Student: The target is subunit H of the vacuolar proton pump from a flowering plant. Its site is a mostly helical surface with an adjoining loop.

Target: MVWVREKEETEKLPMDLLDALNQLEEGLKDNIKKLCSFDKYEQEVLLGHLDWSPMHRDPVFWRENITNFEENDFQIVRVLLTILDTSTDPRALAVACYDLSQFIQYHPAGRGILSDLKAKDWVMKLMNHENPEVIKNALLGIQRLFLGAKYASFLQA

Starting minibinder: MTPEELFDEGFAHLEKLGNRIEERERTGDTSDANLAALKRDIRATISAHEKAMRAFEKRGGANDMVIADFFRRSIAGLRAYLARL

Structure prediction before any mutation:
Amino acid sequence: MVWVREKEETEKLPMDLLDALNQLEEGLKDNIKKLCSFDKYEQEVLLGHLDWSPMHRDPVFWRENITNFEENDFQIVRVLLTILDTSTDPRALAVACYDLSQFIQYHPAGRGILSDLKAKDWVMKLMNHENPEVIKNALLGIQRLFLGAKYASFLQA
Amino acid sequence: MTPEELFDEGFAHLEKLGNRIEERERTGDTSDANLAALKRDIRATISAHEKAMRAFEKRGGANDMVIADFFRRSIAGLRAYLARL
Repeated sequence: MVWVREKEETEKLPMDLLDALNQLEEGLKDNIKKLCSFDKYEQEVLLGHLDWSPMHRDPVFWRENITNFEENDFQIVRVLLTILDTSTDPRALAVACYDLSQFIQYHPAGRGILSDLKAKDWVMKLMNHENPEVIKNALLGIQRLFLGAKYASFLQA
Repeated sequence: MTPEELFDEGFAHLEKLGNRIEERERTGDTSDANLAALKRDIRATISAHEKAMRAFEKRGGANDMVIADFFRRSIAGLRAYLARL
């Protein structure tokens, strides 16, 4: 008798516990993924060796990590601008332009922050670059900087 | 004018338009005068972008065509925006 009642309570309890463990596991997976992605991105930017990877074009990466770009007085943004000034690698220039354009898109103050950092001088200089990938990404950056993210996205039709 | 000068004028108009849109959203001004000013700035931007587009197309380098394509898409989007007002 006691065993049967304990089985029913245990079966009901294991189902509730299983559900709670699944929710915890999914939460842990999401947190680990976020930490690994942003840490990897930050390392690539600080080393100055940018190349395309899935995170640059992933809206989830930008939406979920945009507040992390505020750390250390926008250090990552300032380093991206330094890459535009100092790099001779067209891929790094193109990726840096794209990432700055994404910062404008996703950060509520992104247009103003980049304007204060005089980003349009660097982006306009890159319009004379030989590489069309650099030109395309510089054009995206300057459009978002001048028109604002909301209406620049509308004009991409 | 050179293609580069037309490029610079095209983006000056785009910046002015962007500032008008931001101010309009900030103040909530829905007056007919404000709407007319917005439409005027959109049409001026379209005109400036058409001139830039044609200049880069005429010069016709590979990178010039990338820039011309940018202005072509901008014109299409600006016309769609104007039509919705």

Tutor: Every structure and binding outcome here is predicted by a model, not measured. Each trial makes swaps in the binder and is compared with the template, the best design so far.

Student: Glu15, on helix 1, forms a salt bridge with target Lys120 and rests against Phe146. How does Glu15 to Asp alter recognition?

Tutor: Predicted recognition worsens sharply, with no reliable pose. Asp keeps the charge but is a carbon shorter, so reach may matter.

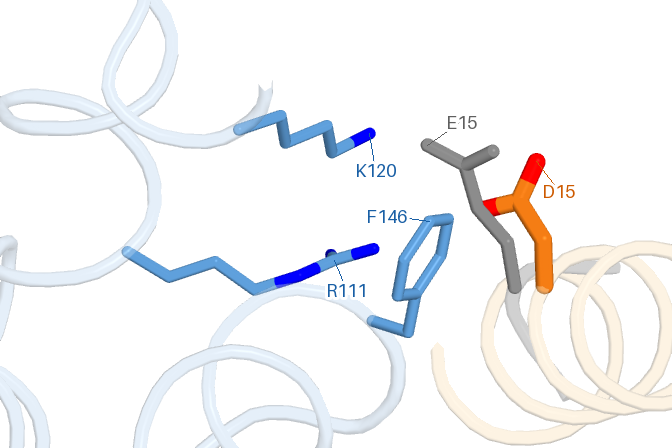
Glu15 to Asp, with the old side chain gray, the new orange, and target Arg111, Lys120 and Phe146 blue. Here and below, any dashes link polar atoms that lie close in one sampled model; only those that persist from model to model count as bonds in the text.

Student: Asn63, on helix 3, hydrogen-bonds to the target's Glu130 backbone and touches Ile135. Is Asn63 to Asp worth it?

Tutor: Probably not; binding is predicted to fall steeply. The binder's placement becomes uncertain, perhaps because Asp cannot donate a hydrogen bond and brings negative charge near Glu130.

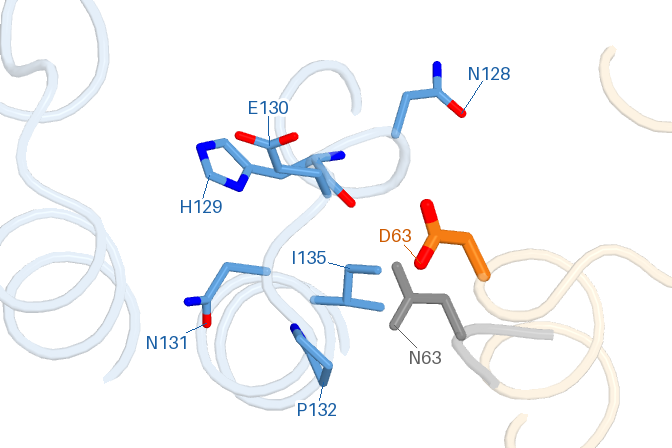
Asn63 to Asp, beside target Glu130 and Ile135.

Student: Arg73, also on helix 3, grazes target Leu155. Does Asn63 to Phe with Arg73 to His enhance affinity?

Tutor: No, predicted affinity is greatly diminished, and no clear pose emerges. Losing Asn63's hydrogen bond could contribute, but either swap may be responsible.

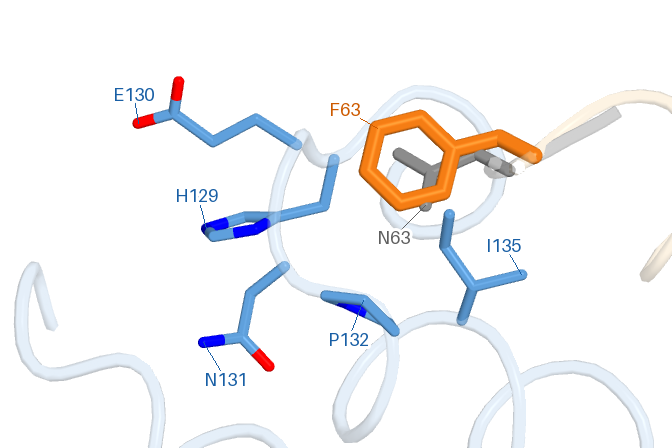
Asn63 to Phe, near target Glu130, Pro132 and Ile135.

Student: Phe70, on helix 3, lies against target Leu139 and Gln143. What does Phe70 to Ser do to recognition?

Tutor: It worsens in the prediction. Ser still touches Leu139 and hydrogen-bonds to Gln143, but probably buries too little surface to replace the ring.

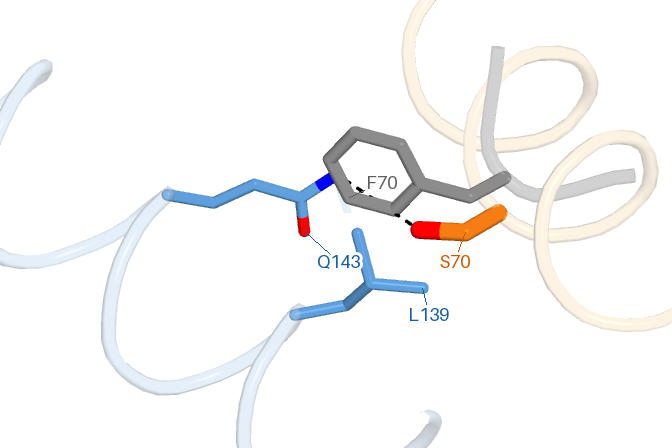
Phe70 to Ser, with target Leu139 and Gln143.

Student: Would Phe70 to Leu be worthwhile?

Tutor: Probably not; a large loss of binding is predicted, with no dependable pose. Hydrophobicity alone seems insufficient, though the contacts don't explain why Leu costs more than Ser.

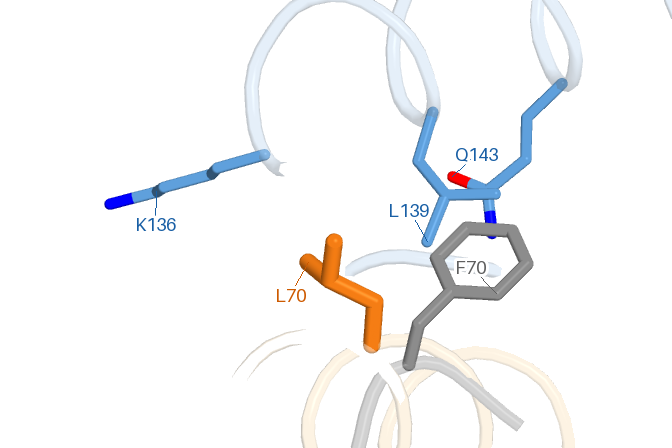
Phe70 to Leu, with target Lys136, Leu139 and Gln143.

Student: Glu22, on helix 1, forms a salt bridge with target Arg111. Does Glu22 to His raise affinity?

Tutor: Yes, predicted affinity is greatly enhanced, and this becomes the template. His22 lies against Arg111, while binder Phe11 gains contact with target Met127. A ring against arginine's flat charged group may serve better than a salt bridge that competes with water.

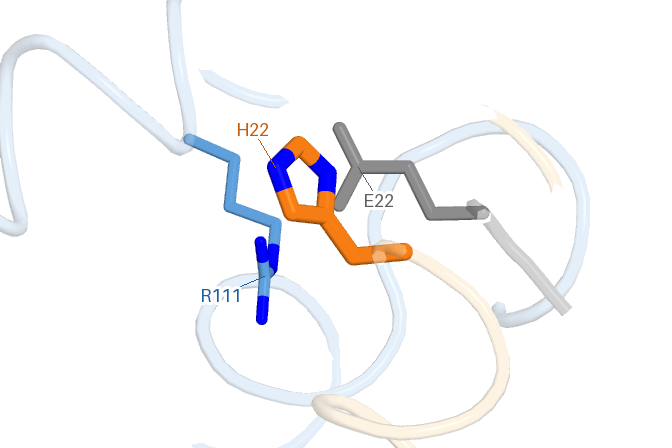
Glu22 to His, beside target Arg111.

Student: On helix 1, Phe11 nestles among target Met127, Leu139, Ile142 and Phe146, while Gly18 skims Arg111, Phe146 and Leu147. How does Phe11 to Met with Gly18 to Glu affect recognition?

Tutor: Modelled recognition is much worse, with no settled pose. Met may fill the hydrophobic patch poorly, or Glu may crowd the space glycine leaves.

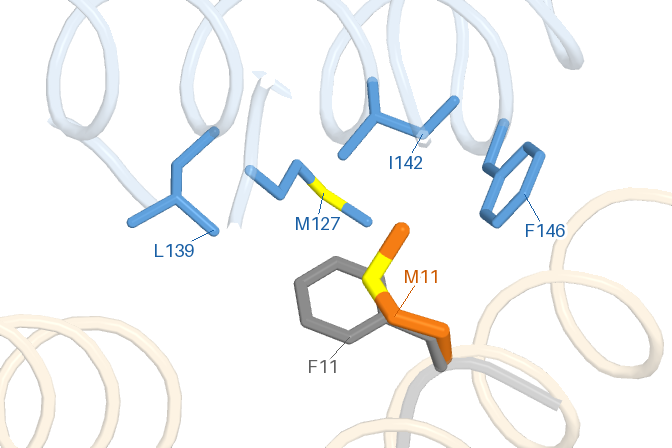
Phe11 to Met, overlaid on the template's pose, with target Met127, Leu139, Ile142 and Phe146.

Student: Phe7, on helix 1, touches target Met127 and Leu139. Is Phe7 to Ala worth making?

Tutor: Not for binding; little change is expected, so the template stays. Ala has no lasting contact, but binder Phe11 picks up target Met124, which may compensate.

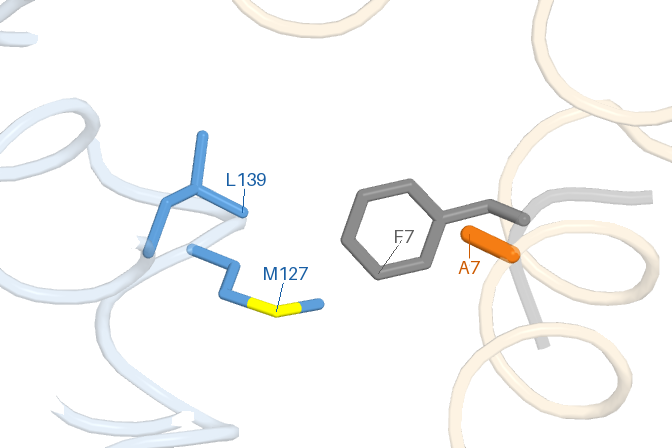
Phe7 to Ala, with target Met127 and Leu139.

Student: Glu25, on helix 1, touches and hydrogen-bonds to target Tyr151. Does Glu25 to Ser with Glu15 to Asp improve affinity?

Tutor: No, computed affinity drops sharply. Ser25 loses hold of Tyr151. Asp15 keeps its salt bridge, yet binder Phe11 leaves target Met127 and Leu139, so the shorter side chains may shift the helix.

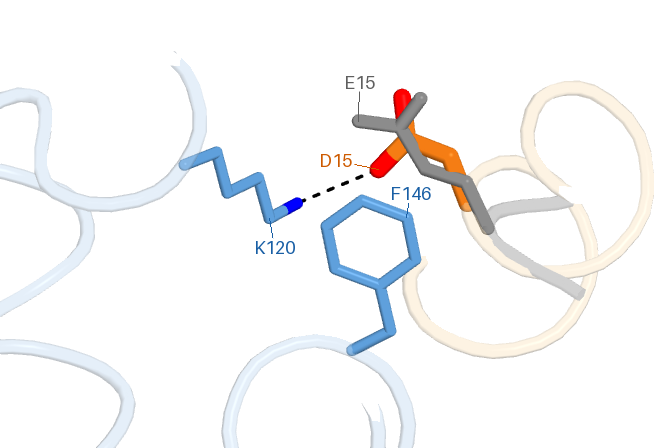
Glu15 to Asp, with target Lys120 and Phe146.

Student: Ile21, on helix 1, rests on target Tyr151, and Ile67, on helix 3, brushes target Met127, Ile135 and Leu139. How does Ile21 to Leu with Ile67 to Arg change recognition?

Tutor: Predicted recognition improves, and both swaps enter the template. Leu21 keeps the Tyr151 contact, while Arg67 lies along Ile135 and hydrogen-bonds to the target backbone at Met127 and His129. Arginine's reach and hydrogen-bond donors plausibly help, though neither swap is tested alone.

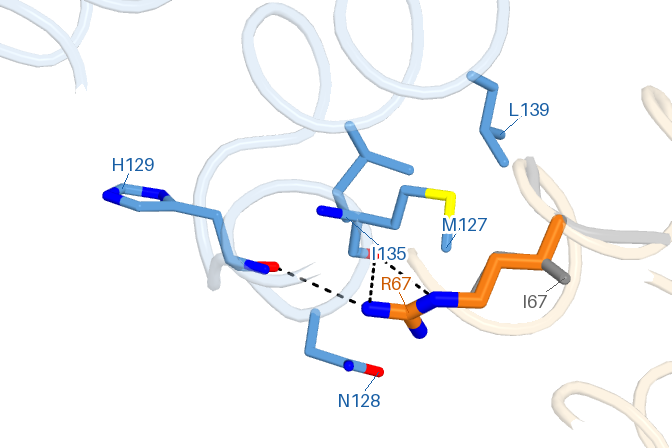
Ile67 to Arg, with target Met127, His129 and Ile135.

Student: Is Arg73 to Asp worth it, at that light contact with target Leu155?

Tutor: Not for binding, which is predicted to stay about level. Asp also only grazes Leu155, suggesting that charge matters little at this edge.

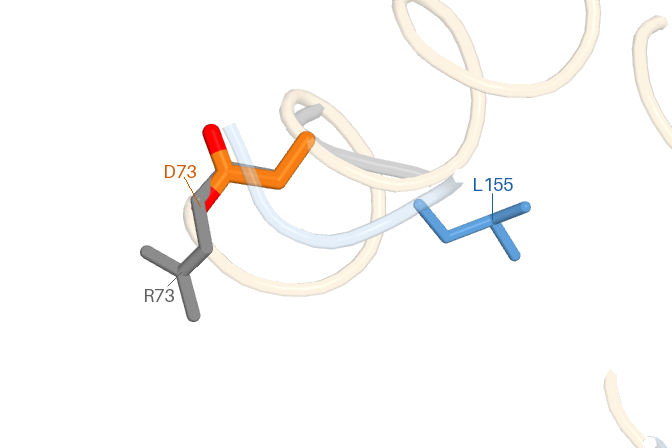
Arg73 to Asp, near target Leu155.

Student: Tyr81, on helix 3, meets target Tyr151 and Phe154. Does Tyr81 to Phe enhance affinity?

Tutor: No, predicted affinity is comparable. Phe keeps both contacts, so the hydroxyl appears dispensable.

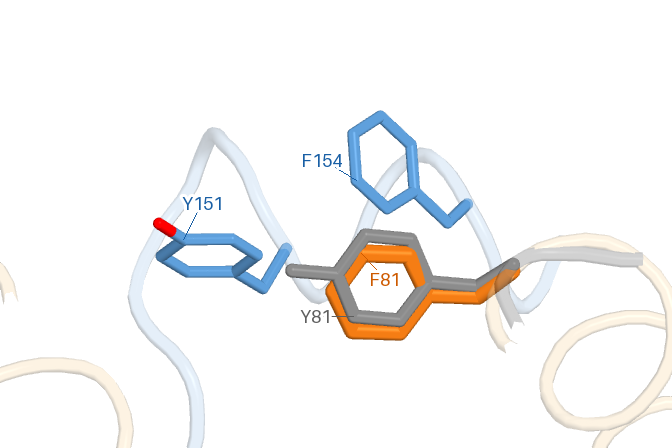
Tyr81 to Phe, with target Tyr151 and Phe154.

Student: Val66, on helix 3, touches target Ile135 and Lys136. How does Val66 to Ile with Phe7 to Ala alter recognition?

Tutor: Modelled recognition is essentially unchanged. Ile66 meets target Pro132 and Lys136, and Ala7 just reaches Met127. Binder Phe11 again gains target Met124, possibly offsetting the missing ring.

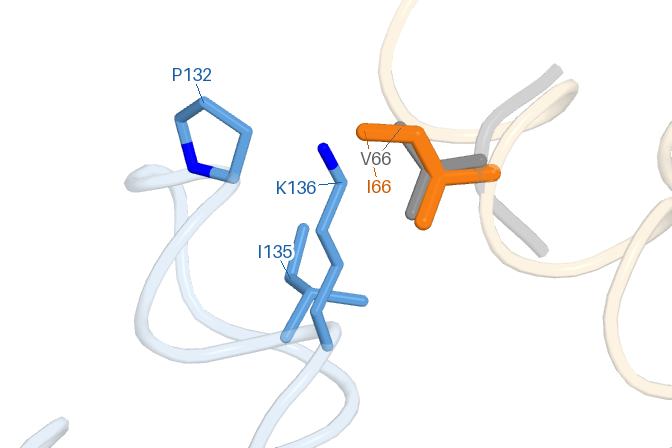
Val66 to Ile, with target Pro132, Ile135 and Lys136.

Student: The template's Glu25 pairs with target Lys150 as well as touching Tyr151. Is Glu25 to Tyr with Val66 to Asp worthwhile?

Tutor: Probably not; predicted binding falls heavily, leaving no trustworthy pose. Tyr cannot make the salt bridge, and Asp puts charge beside the target's hydrophobic Ile135. Either could be costly.

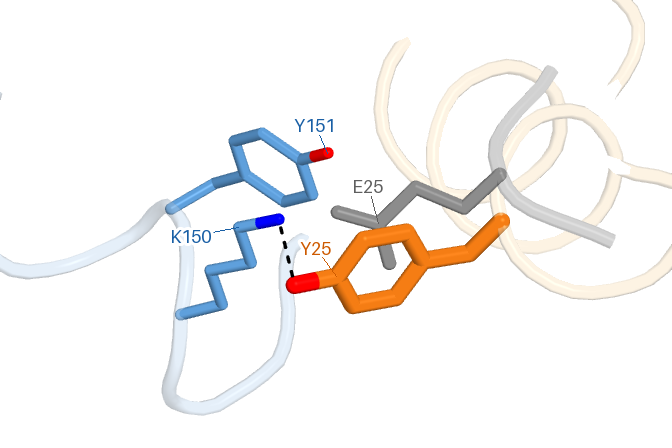
Glu25 to Tyr, with target Lys150 and Tyr151.

Student: Returning to the contacts with target Lys120 and Glu130, does Glu15 to Asp with Asn63 to His increase affinity?

Tutor: No, it is predicted to be much diminished. The salt bridge and backbone hydrogen bond survive, but His63 lacks the contact with target Ile135, and binder Phe7 and Phe11 lose target Leu139. Asp15 is unfavorable alone, so His63's share is unclear.

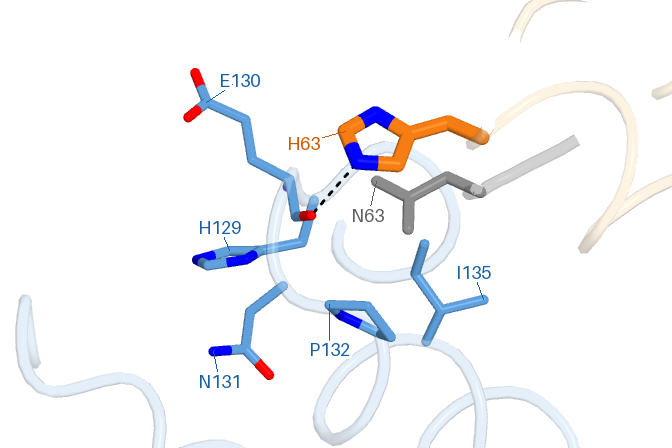
Asn63 to His, near target Glu130 and Ile135.

Student: How does Phe7 to Tyr, against target Met127 and Leu139, affect recognition?

Tutor: Predicted recognition hardly changes. Tyr keeps both contacts and hydrogen-bonds to the Met127 backbone, which may merely replace a bond to water.

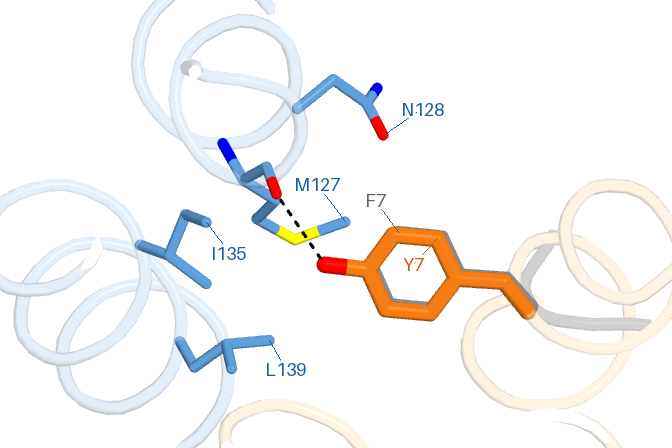
Phe7 to Tyr, with target Met127 and Leu139.

Student: Ser74, on helix 3, lightly touches target Leu155. Is Ser74 to Arg worth it, together with Val66 to Ala?

Tutor: Not for binding; no real change is expected. Arg74 hydrogen-bonds to target Gln143 and the backbone of Ala152 and Leu155, while Ala66 loses valine's contacts. Gains and losses may cancel.

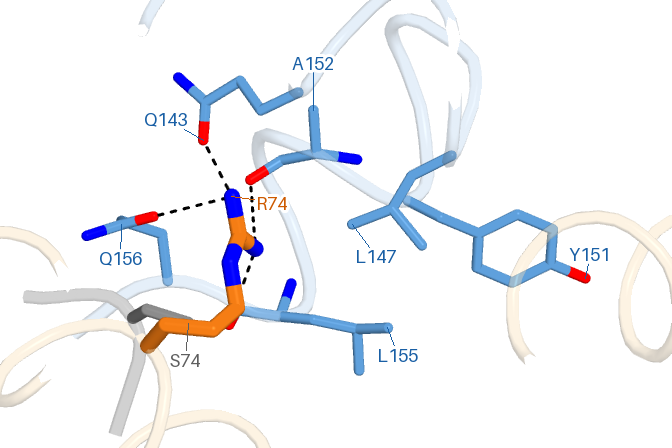
Ser74 to Arg, with target Gln143, Ala152 and Leu155.

Student: Asn63 and Arg67 both hold the target backbone around the loop. Does Asn63 to Tyr with Arg67 to Phe enhance affinity?

Tutor: No, predicted affinity is far lower, and no convincing pose forms. The bulky rings probably cannot reproduce those hydrogen bonds, though their effects can't be separated.

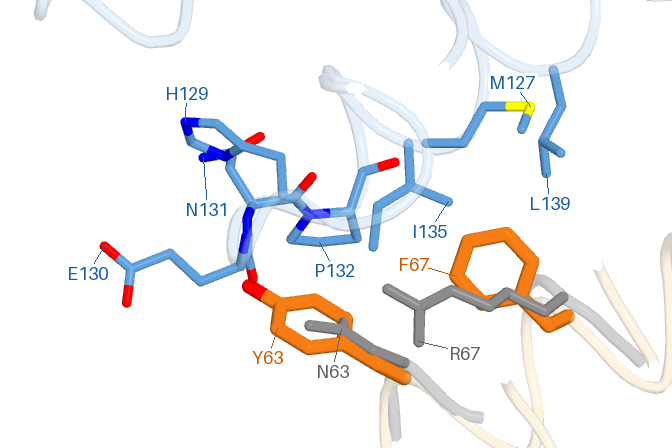
Asn63 to Tyr and Arg67 to Phe, overlaid on the template's pose, with target Met127, His129, Glu130 and Ile135.

Student: Which design comes out best overall?

Tutor: The one carrying Glu22 to His, Ile21 to Leu and Ile67 to Arg. It is predicted to bind far better than the start, with a confidently modelled interface.

Its sequence: MTPEELFDEGFAHLEKLGNRLHERERTGDTSDANLAALKRDIRATISAHEKAMRAFEKRGGANDMVRADFFRRSIAGLRAYLARL

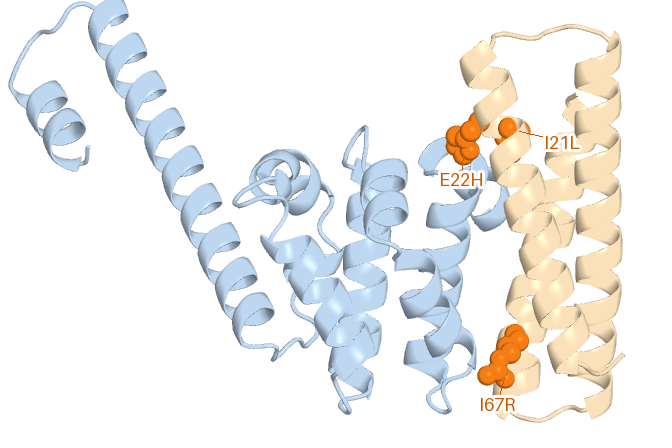
The final complex, with the target pale blue, the binder pale orange and the changed side chains as orange spheres.

Student: So what does this target want from a binder?

Tutor: The predictions favor a hydrophobic centre, with binder Phe11, Leu14 and Phe70 covering the target from Leu139 to Leu147. The case for a ring is clearest at position 70. Nearby, binder Leu21 and an aromatic residue at 81 meet target Tyr151.

Around that centre, they favor His22 against target Arg111, full-length Glu15 for Lys120, and Asn63 for the Glu130 backbone. Binder Arg67, reaching the loop, and Glu25, facing target Lys150 and Tyr151, also look useful, though that evidence comes from paired swaps. Binder positions 7 and 73 appear tolerant.

They argue against Asp at 15 or 63, Ser or Leu at 70 and, less certainly, rings at 63. Extra hydrogen bonds alone do not ensure stronger predicted binding.